The binder covers a mostly helical surface of a DUF2789 domain-containing protein from Pseudomonadota, where leucines and alanines lie among glutamines and negatively charged glutamates.

Target sequence: MEQPIHSLASLFKQLGLDADDASIDAFIAQHSPLPEGMKISEAPFWTPAQAALLKEEILEDADWAVVVDELNVRLHPQH

The binder is an 83-residue miniprotein that meets this surface mainly through its third and fourth helices.

Starting sequence: SRRARRKLRIFEEILKTLRKAKKVMPGFKGFEELEELKPRVAEGDVSVLLNIMAVIYEMKKEKKLRKYAKEVRKLAREILRLN

Backbone model:
Amino acid sequence: MEQPIHSLASLFKQLGLDADDASIDAFIAQHSPLPEGMKISEAPFWTPAQAALLKEEILEDADWAVVVDELNVRLHPQH
Amino acid sequence: SRRARRKLRIFEEILKTLRKAKKVMPGFKGFEELEELKPRVAEGDVSVLLNIMAVIYEMKKEKKLRKYAKEVRKLAREILRLN
């Protein structure tokens, strides 16, 4: 159980995804890059529940902001 | 742990809110599935939040359940903060 840690792994667990390093890398490789200007919460690969959790809870929580930014950067690898 | 007990108390409030919603709309589905997740909350299984959000999503389709969906959403936020 991942308790009080905010990490990319714990974000993936909140979203119901496999959270080991290889699974995270594969998810990012599969879905990167997002179209320019697309917010991470708008990505089409989320289920409705995942999108709602991101939009309504996770993005509203400052404690998750750094982790979400990390994922967003990895999904938008433009230099 | 204190955090686990707090999460369980919040989850019970979610269930109470859902029972009220079911009385308003007896055909509302998804309530029984959420009750089955109570042991996962006690174990600290964070995936429970996705199941709660799915229930909220279905509630939002019905105008007479909107106030209950708002309350459940507020309570789900508290569980997220404890995870």

All structures and outcomes here are computed predictions, plausible but untested by experiment. Each mutant is made from, and compared with, the parent sequence, meaning the best design so far. Mutations are always in the binder, and target residues are marked as such.

## Mutant 1

Problem: With L49D/R77S, would the binder be expected to hold the target more firmly?

Solution: Yes, more firmly, the model predicts. On helix 3, D49 trades the leucine's contact with target L53 for a hydrogen bond to target Q14. On helix 4, R77 forms a salt bridge with target E57 and a hydrogen bond to the backbone of target E56, whereas S77 hydrogen-bonds to target E57.

Nearby, L80 gains contact with target L53, while M53 loses target E57 and K60 loses its salt bridge to target E56. Neither mutation can be credited alone, and both enter the parent sequence.

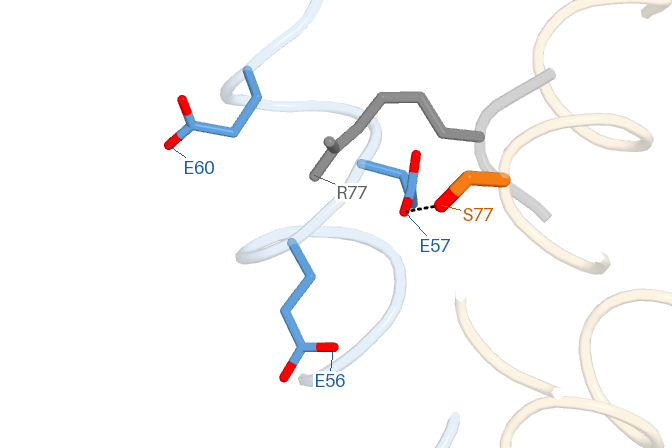
R77S beside target E56, E57 and E60, with the old side chain gray, the new one orange and target residues blue. These views use one predicted model apiece and draw its polar contacts as dashes; the discussion ignores those that don't recur across predictions.

## Mutant 2

Problem: Rate Y57K: does it help, hurt or leave binding alone?

Solution: It hurts predicted binding badly. Y57, on helix 3, rests against target P48, and with lysine there the model cannot place the binder reliably. A charged side chain is probably a poor partner for the nonpolar proline ring. The parent sequence stands.

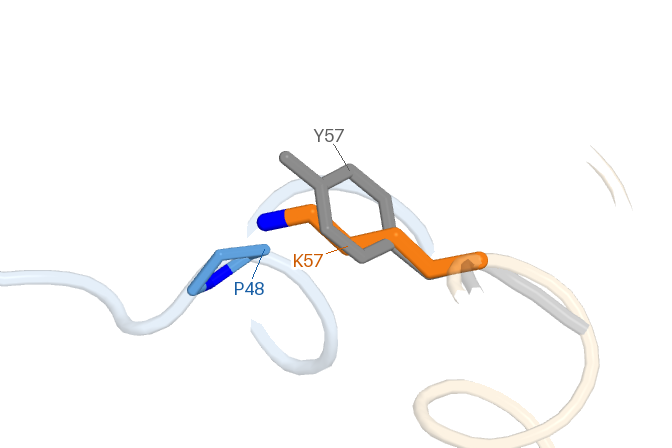
Y57K near target P48, with the mutant laid onto the earlier design's pose.

## Mutant 3

Problem: Does V46T/D49E weaken or strengthen the binder's grip?

Solution: It greatly weakens the predicted grip and is dropped. In the parent's helix 3, V46 lies against target K13 and Q14, and D49 hydrogen-bonds to that same glutamine. Threonine puts a hydroxyl in place of a methyl group, and glutamate lengthens the acidic side chain. Either could disturb the fit, but the modelled complex is too uncertain to show how.

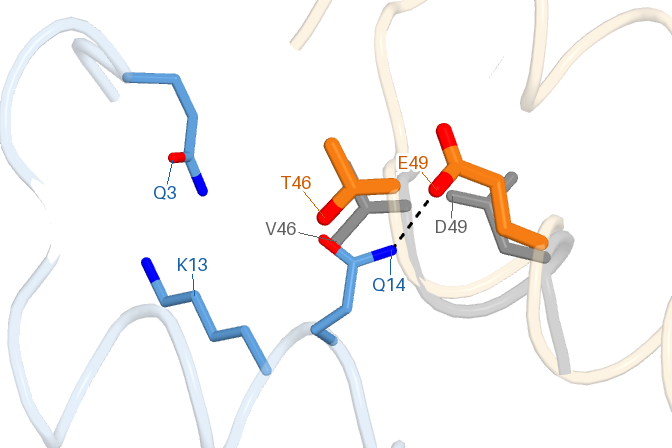
V46T/D49E with target Q3, K13 and Q14.

## Mutant 4

Problem: Does M53W/R73H gain or lose affinity relative to the parent sequence?

Solution: It loses predicted affinity and is set aside. M53, on helix 3, touches target A49 and A52, while the larger W53 covers target A52, L53, E56 and E57. On helix 4, H73 only grazes those glutamates, giving up the arginine's salt bridge to target E56. Binder L50 also loses target L53. The missing charge pair may outweigh the wider contact, or tryptophan may itself fit poorly.

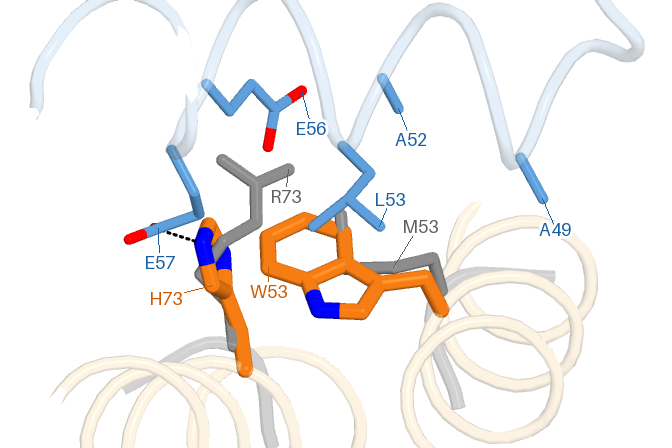
M53W/R73H with target A49, A52, L53, E56 and E57.

## Mutant 5

Problem: Does M53Y/Y57I retain, exceed or fall short of the parent's binding?

Solution: It exceeds it in the prediction, and both helix 3 mutations are carried forward. Y53 keeps the methionine's contacts with target A49 and A52, adds target L53 and E57, and hydrogen-bonds to that glutamate. I57 stays against target P48 and also reaches target A49. Tyrosine plausibly suits position 53 by offering a ring to nonpolar neighbours and a hydroxyl to the acid, though this pair cannot apportion the gain.

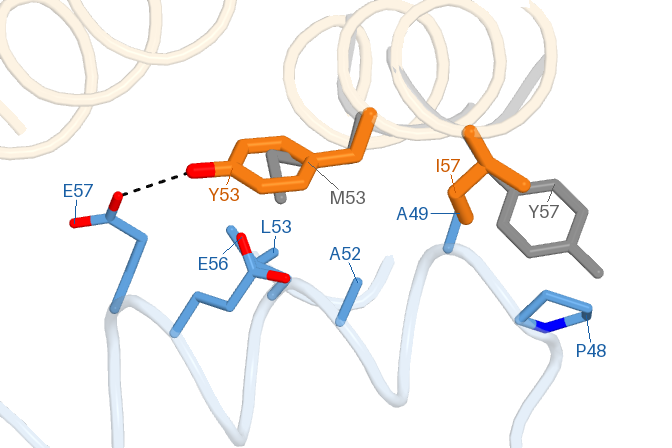
M53Y/Y57I with target P48, A49, A52, L53, E56 and E57.

## Mutant 6

Problem: Would S47E/L50I give the binder a firmer hold?

Solution: No, the predicted hold is far weaker, so the parent stays. On helix 3, S47 only brushes target K13 and G16, but L50 nestles among target L15, A49, Q50 and L53. The mutant has no dependable docked arrangement. Isoleucine branches closer to the backbone and may fit the leucine's site badly, although the added charge could also be responsible.

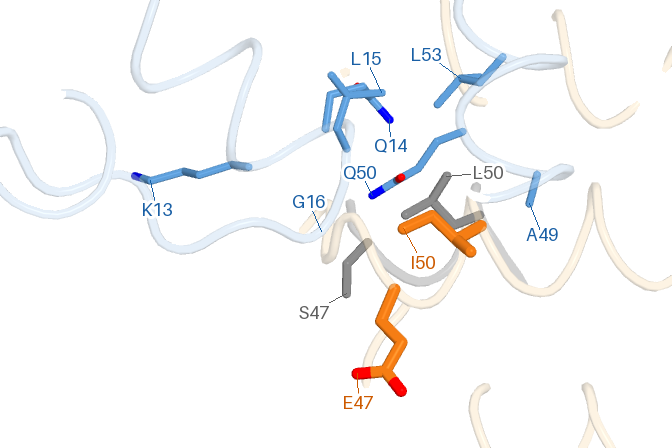
S47E/L50I laid onto the earlier design's pose, near target K13, L15, G16, A49, Q50 and L53.

## Mutant 7

Problem: Is L80F helpful, harmful or neutral?

Solution: It helps predicted binding and joins the parent sequence. L80, on helix 4, contacts target Q14, L53 and E57. F80 keeps these and extends to target I58 and W64. This single mutation owns the gain, probably because the larger ring fills a hydrophobic patch more completely than leucine does.

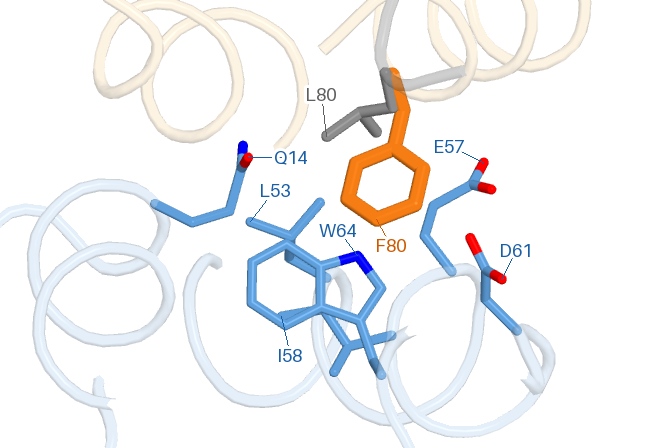
L80F among target Q14, L53, E57, I58, D61 and W64.

## Mutant 8

Problem: Would you expect S47K/R73E to tighten or loosen the grip?

Solution: It loosens the modelled grip sharply and is not kept. S47 lies at the fringe, by target K13, Q14 and G16. R73 forms salt bridges with target E56 and E57 and hydrogen-bonds to the former's backbone. No trustworthy placement emerges for the mutant. Repulsion between E73 and the target's acids is a likely cause, though S47K may contribute.

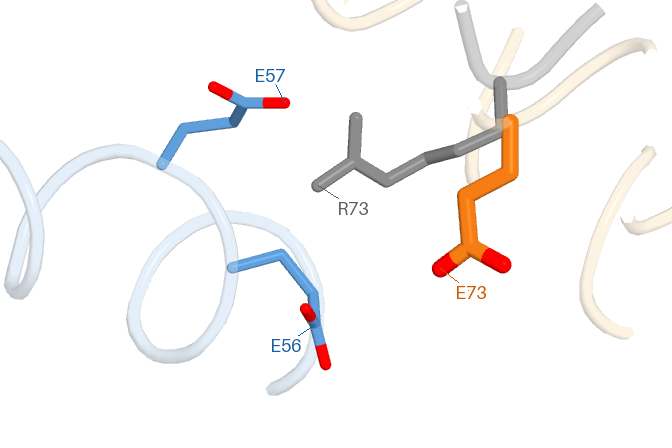
R73E beside target E56 and E57.

## Mutant 9

Problem: Is affinity gained or lost with D49Y?

Solution: Much predicted affinity is lost, so D49 remains. The aspartate hydrogen-bonds to target Q14, which the tyrosine hardly reaches, and neighbouring binder L50 loses contact with target L15. The bulky ring may unsettle the way this part of helix 3 sits.

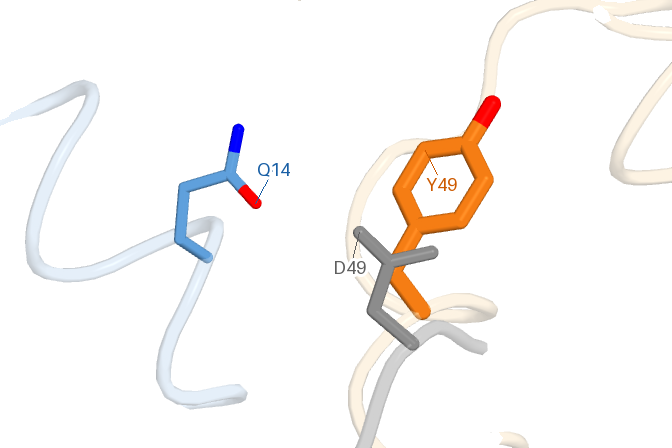
D49Y beside target Q14.

## Mutant 10

Problem: Does D49E alone match, surpass or trail the parent's binding?

Solution: It roughly matches it in the model, and the parent is unchanged. E49 gives up the hydrogen bond to target Q14, lies against target L53 and approaches the like charge of target E57. Binder N83 also loses its hydrogen bond to target Q14. The new packing may offset these costs.

The bond from position 49 thus looks dispensable, which suggests that bulk is the trouble with D49Y. It also casts suspicion on V46T in mutant 3, although that mutant has a different parent.

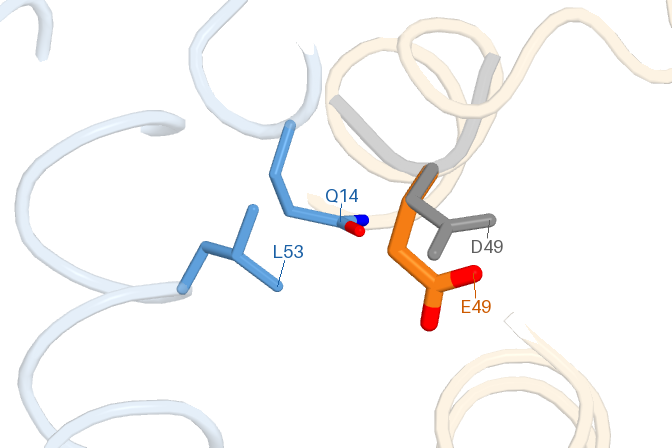
D49E with target Q14 and L53.

## Mutant 11

Problem: If the binder carries L50Q, does it hold on more firmly?

Solution: No, it is predicted to hold far less firmly, and the leucine stays. L50 sits among target L15, A49, Q50 and L53, and with glutamine the model finds no convincing complex. Burying a polar amide in this largely nonpolar site probably costs hydrogen bonds to water without replacing them.

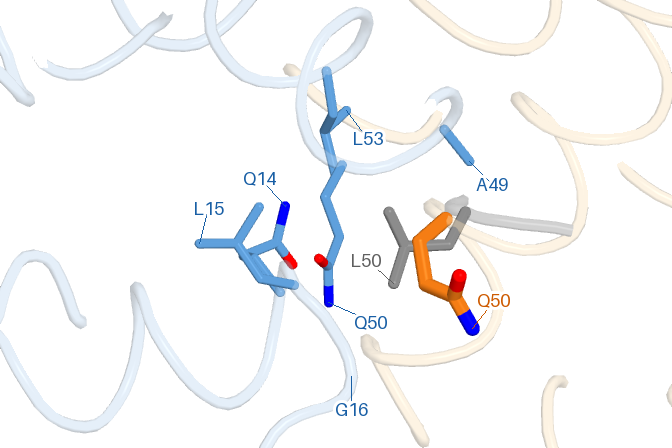
L50Q with target Q14, L15, G16, A49, Q50 and L53.

## Mutant 12

Problem: How would you rate R3A: a help, a hindrance or neutral?

Solution: It is neutral for predicted binding and is not adopted. R3, on helix 1, only skims target E2 and Q3, and alanine makes no lasting contact. Opposite charges apparently add little when they meet so loosely.

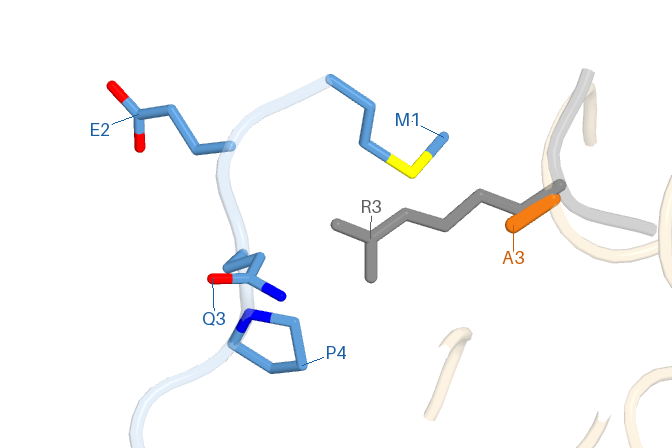
R3A near target M1, E2, Q3 and P4.

## Mutant 13

Problem: Is the grip stronger or weaker with E78Q/F80S?

Solution: The computed grip is much weaker, and the pair is discarded. Position 78, on helix 4, has no steady contact with the target before or after. S80 keeps target E57 but loses the ring's contacts with target Q14, L53, I58 and W64. R73 also loses its backbone hydrogen bond to target E56 and its salt bridge to target E57, while I57 picks up target A49. Removal of the ring is the likelier cause.

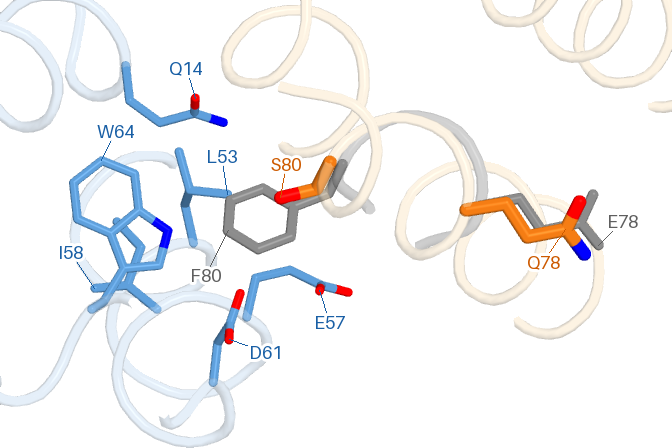
E78Q/F80S with target Q14, L53, E57, I58, D61 and W64.

## Mutant 14

Problem: Does R3K/I57L raise or lower affinity?

Solution: Neither, as predicted affinity is about the same, and the parent stands. K3 loses the arginine's faint contact with target E2 and Q3, while L57 rests on target P48 as I57 does. The proline seems to accept nonpolar partners of different shapes.

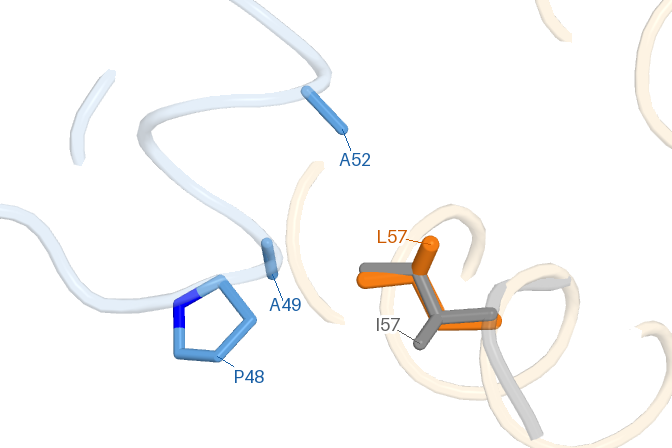
I57L beside target P48, A49 and A52.

## Mutant 15

Problem: Does L50M/F80S exceed, retain or fall short of the parent's binding?

Solution: It falls far short in the prediction and is dropped. M50 keeps the leucine's partners and adds target Q14. S80 again touches only target E57, and Y53 loses target E56. Since mutant 13 shares F80S and also fares badly, the serine is the probable culprit. The effect of methionine alone remains unknown.

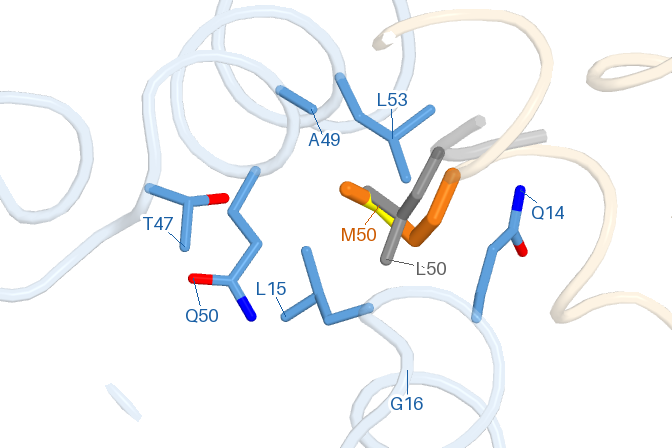
L50M among target Q14, L15, A49, Q50 and L53.

## Mutant 16

Problem: Would the binder hold the target more firmly with R3G/Y53M?

Solution: No, much less firmly according to the model, so neither mutation is kept. G3 exchanges a glancing contact with target E2 and Q3 for one with target M1. M53 retains target A49, A52 and L53 but loses target E56 and E57, including the tyrosine's hydrogen bond. F80 loses target Q14 and I58, and R73 loses its backbone bond to target E56 while gaining packing against target E57.

Position 3 tolerates other changes, which points to Y53M, although glycine could also destabilize helix 1.

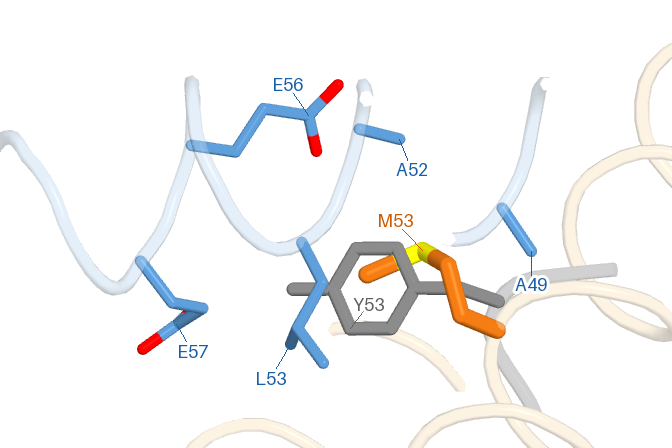
Y53M with target A49, A52, L53, E56 and E57.

## Mutant 17

Problem: Does K60H help, hurt or make no difference?

Solution: It hurts predicted binding severely, and the lysine stays. K60, on helix 3, makes only slight contact with target E56, yet with histidine the binder's placement becomes uncertain. The contacts do not explain so large an effect, though losing a positive charge near an acidic surface may matter.

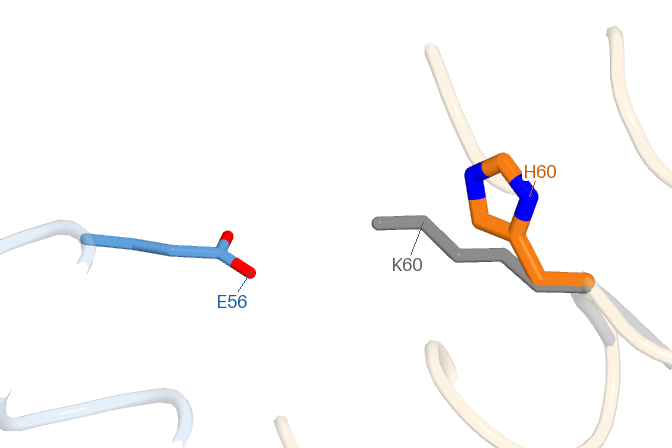
K60H near target E56, with the mutant laid onto the earlier design's pose.

## Mutant 18

Problem: Does Y53L/S77T strengthen or weaken the grip?

Solution: It weakens the predicted grip greatly and is rejected. In the parent, Y53 spans target A49, A52, L53, E56 and E57, and both Y53 and S77 hydrogen-bond to target E57. The mutant settles into no reliable binding position. Leucine lacks the tyrosine's reach and hydroxyl, while threonine's extra methyl group may crowd its site, so either could be responsible.

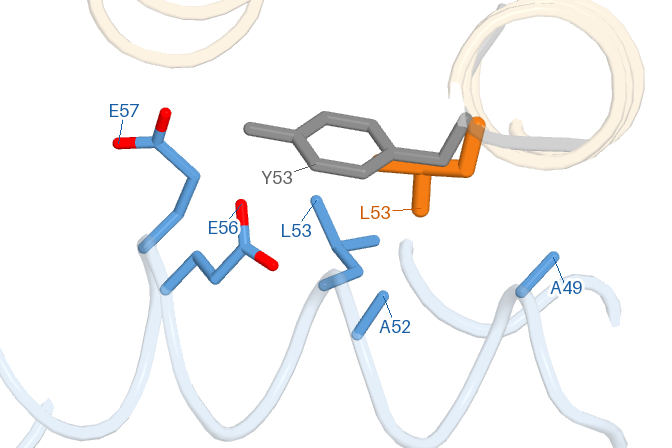
Y53L laid onto the earlier design's pose, with target A49, A52, L53, E56 and E57.

## What the target favors

The best design is mutant 7, which carries L49D/M53Y/Y57I/R77S/L80F relative to the start. It is predicted to bind far better than the starting design, and its interface is modelled with confidence.

Final sequence: SRRARRKLRIFEEILKTLRKAKKVMPGFKGFEELEELKPRVAEGDVSVDLNIYAVIIEMKKEKKLRKYAKEVRKLASEIFRLN

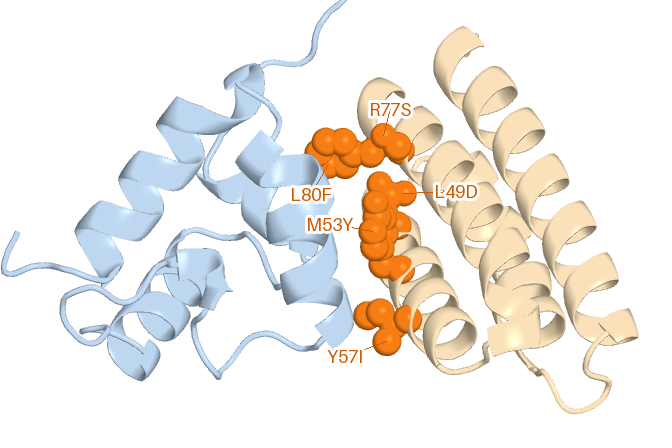
The whole final complex, with the target pale blue, the binder pale orange and side chains that differ from the start as orange spheres.

The predictions favor a nonpolar core on binder helices 3 and 4. Phenylalanine at 80, reaching target I58 and W64, is the one gain traced to a single mutation. Leucine suits position 50, against target L15 and L53, and isoleucine or leucine at 57 covers target P48. Valine at 46, against target K13 and Q14, appears worth keeping.

Around this core, they favor partners for the target's acids and amides. Tyrosine at 53 combines packing with a hydrogen bond to target E57, serine at 77 bonds to the same residue, and arginine at 73 pairs with target E56 and E57. D49 and N83 hydrogen-bond to target Q14, though glutamate serves about as well at 49. Lysine is preferred to histidine at 60, while position 3 seems to contribute little.

The clearest things to avoid, by these predictions, are glutamine at 50, lysine at 57, tyrosine at 49 and histidine at 60. Paired mutations also argue, less directly, against shrinking F80 to serine, replacing Y53 with an aliphatic side chain, and removing or reversing the positive charge at 73.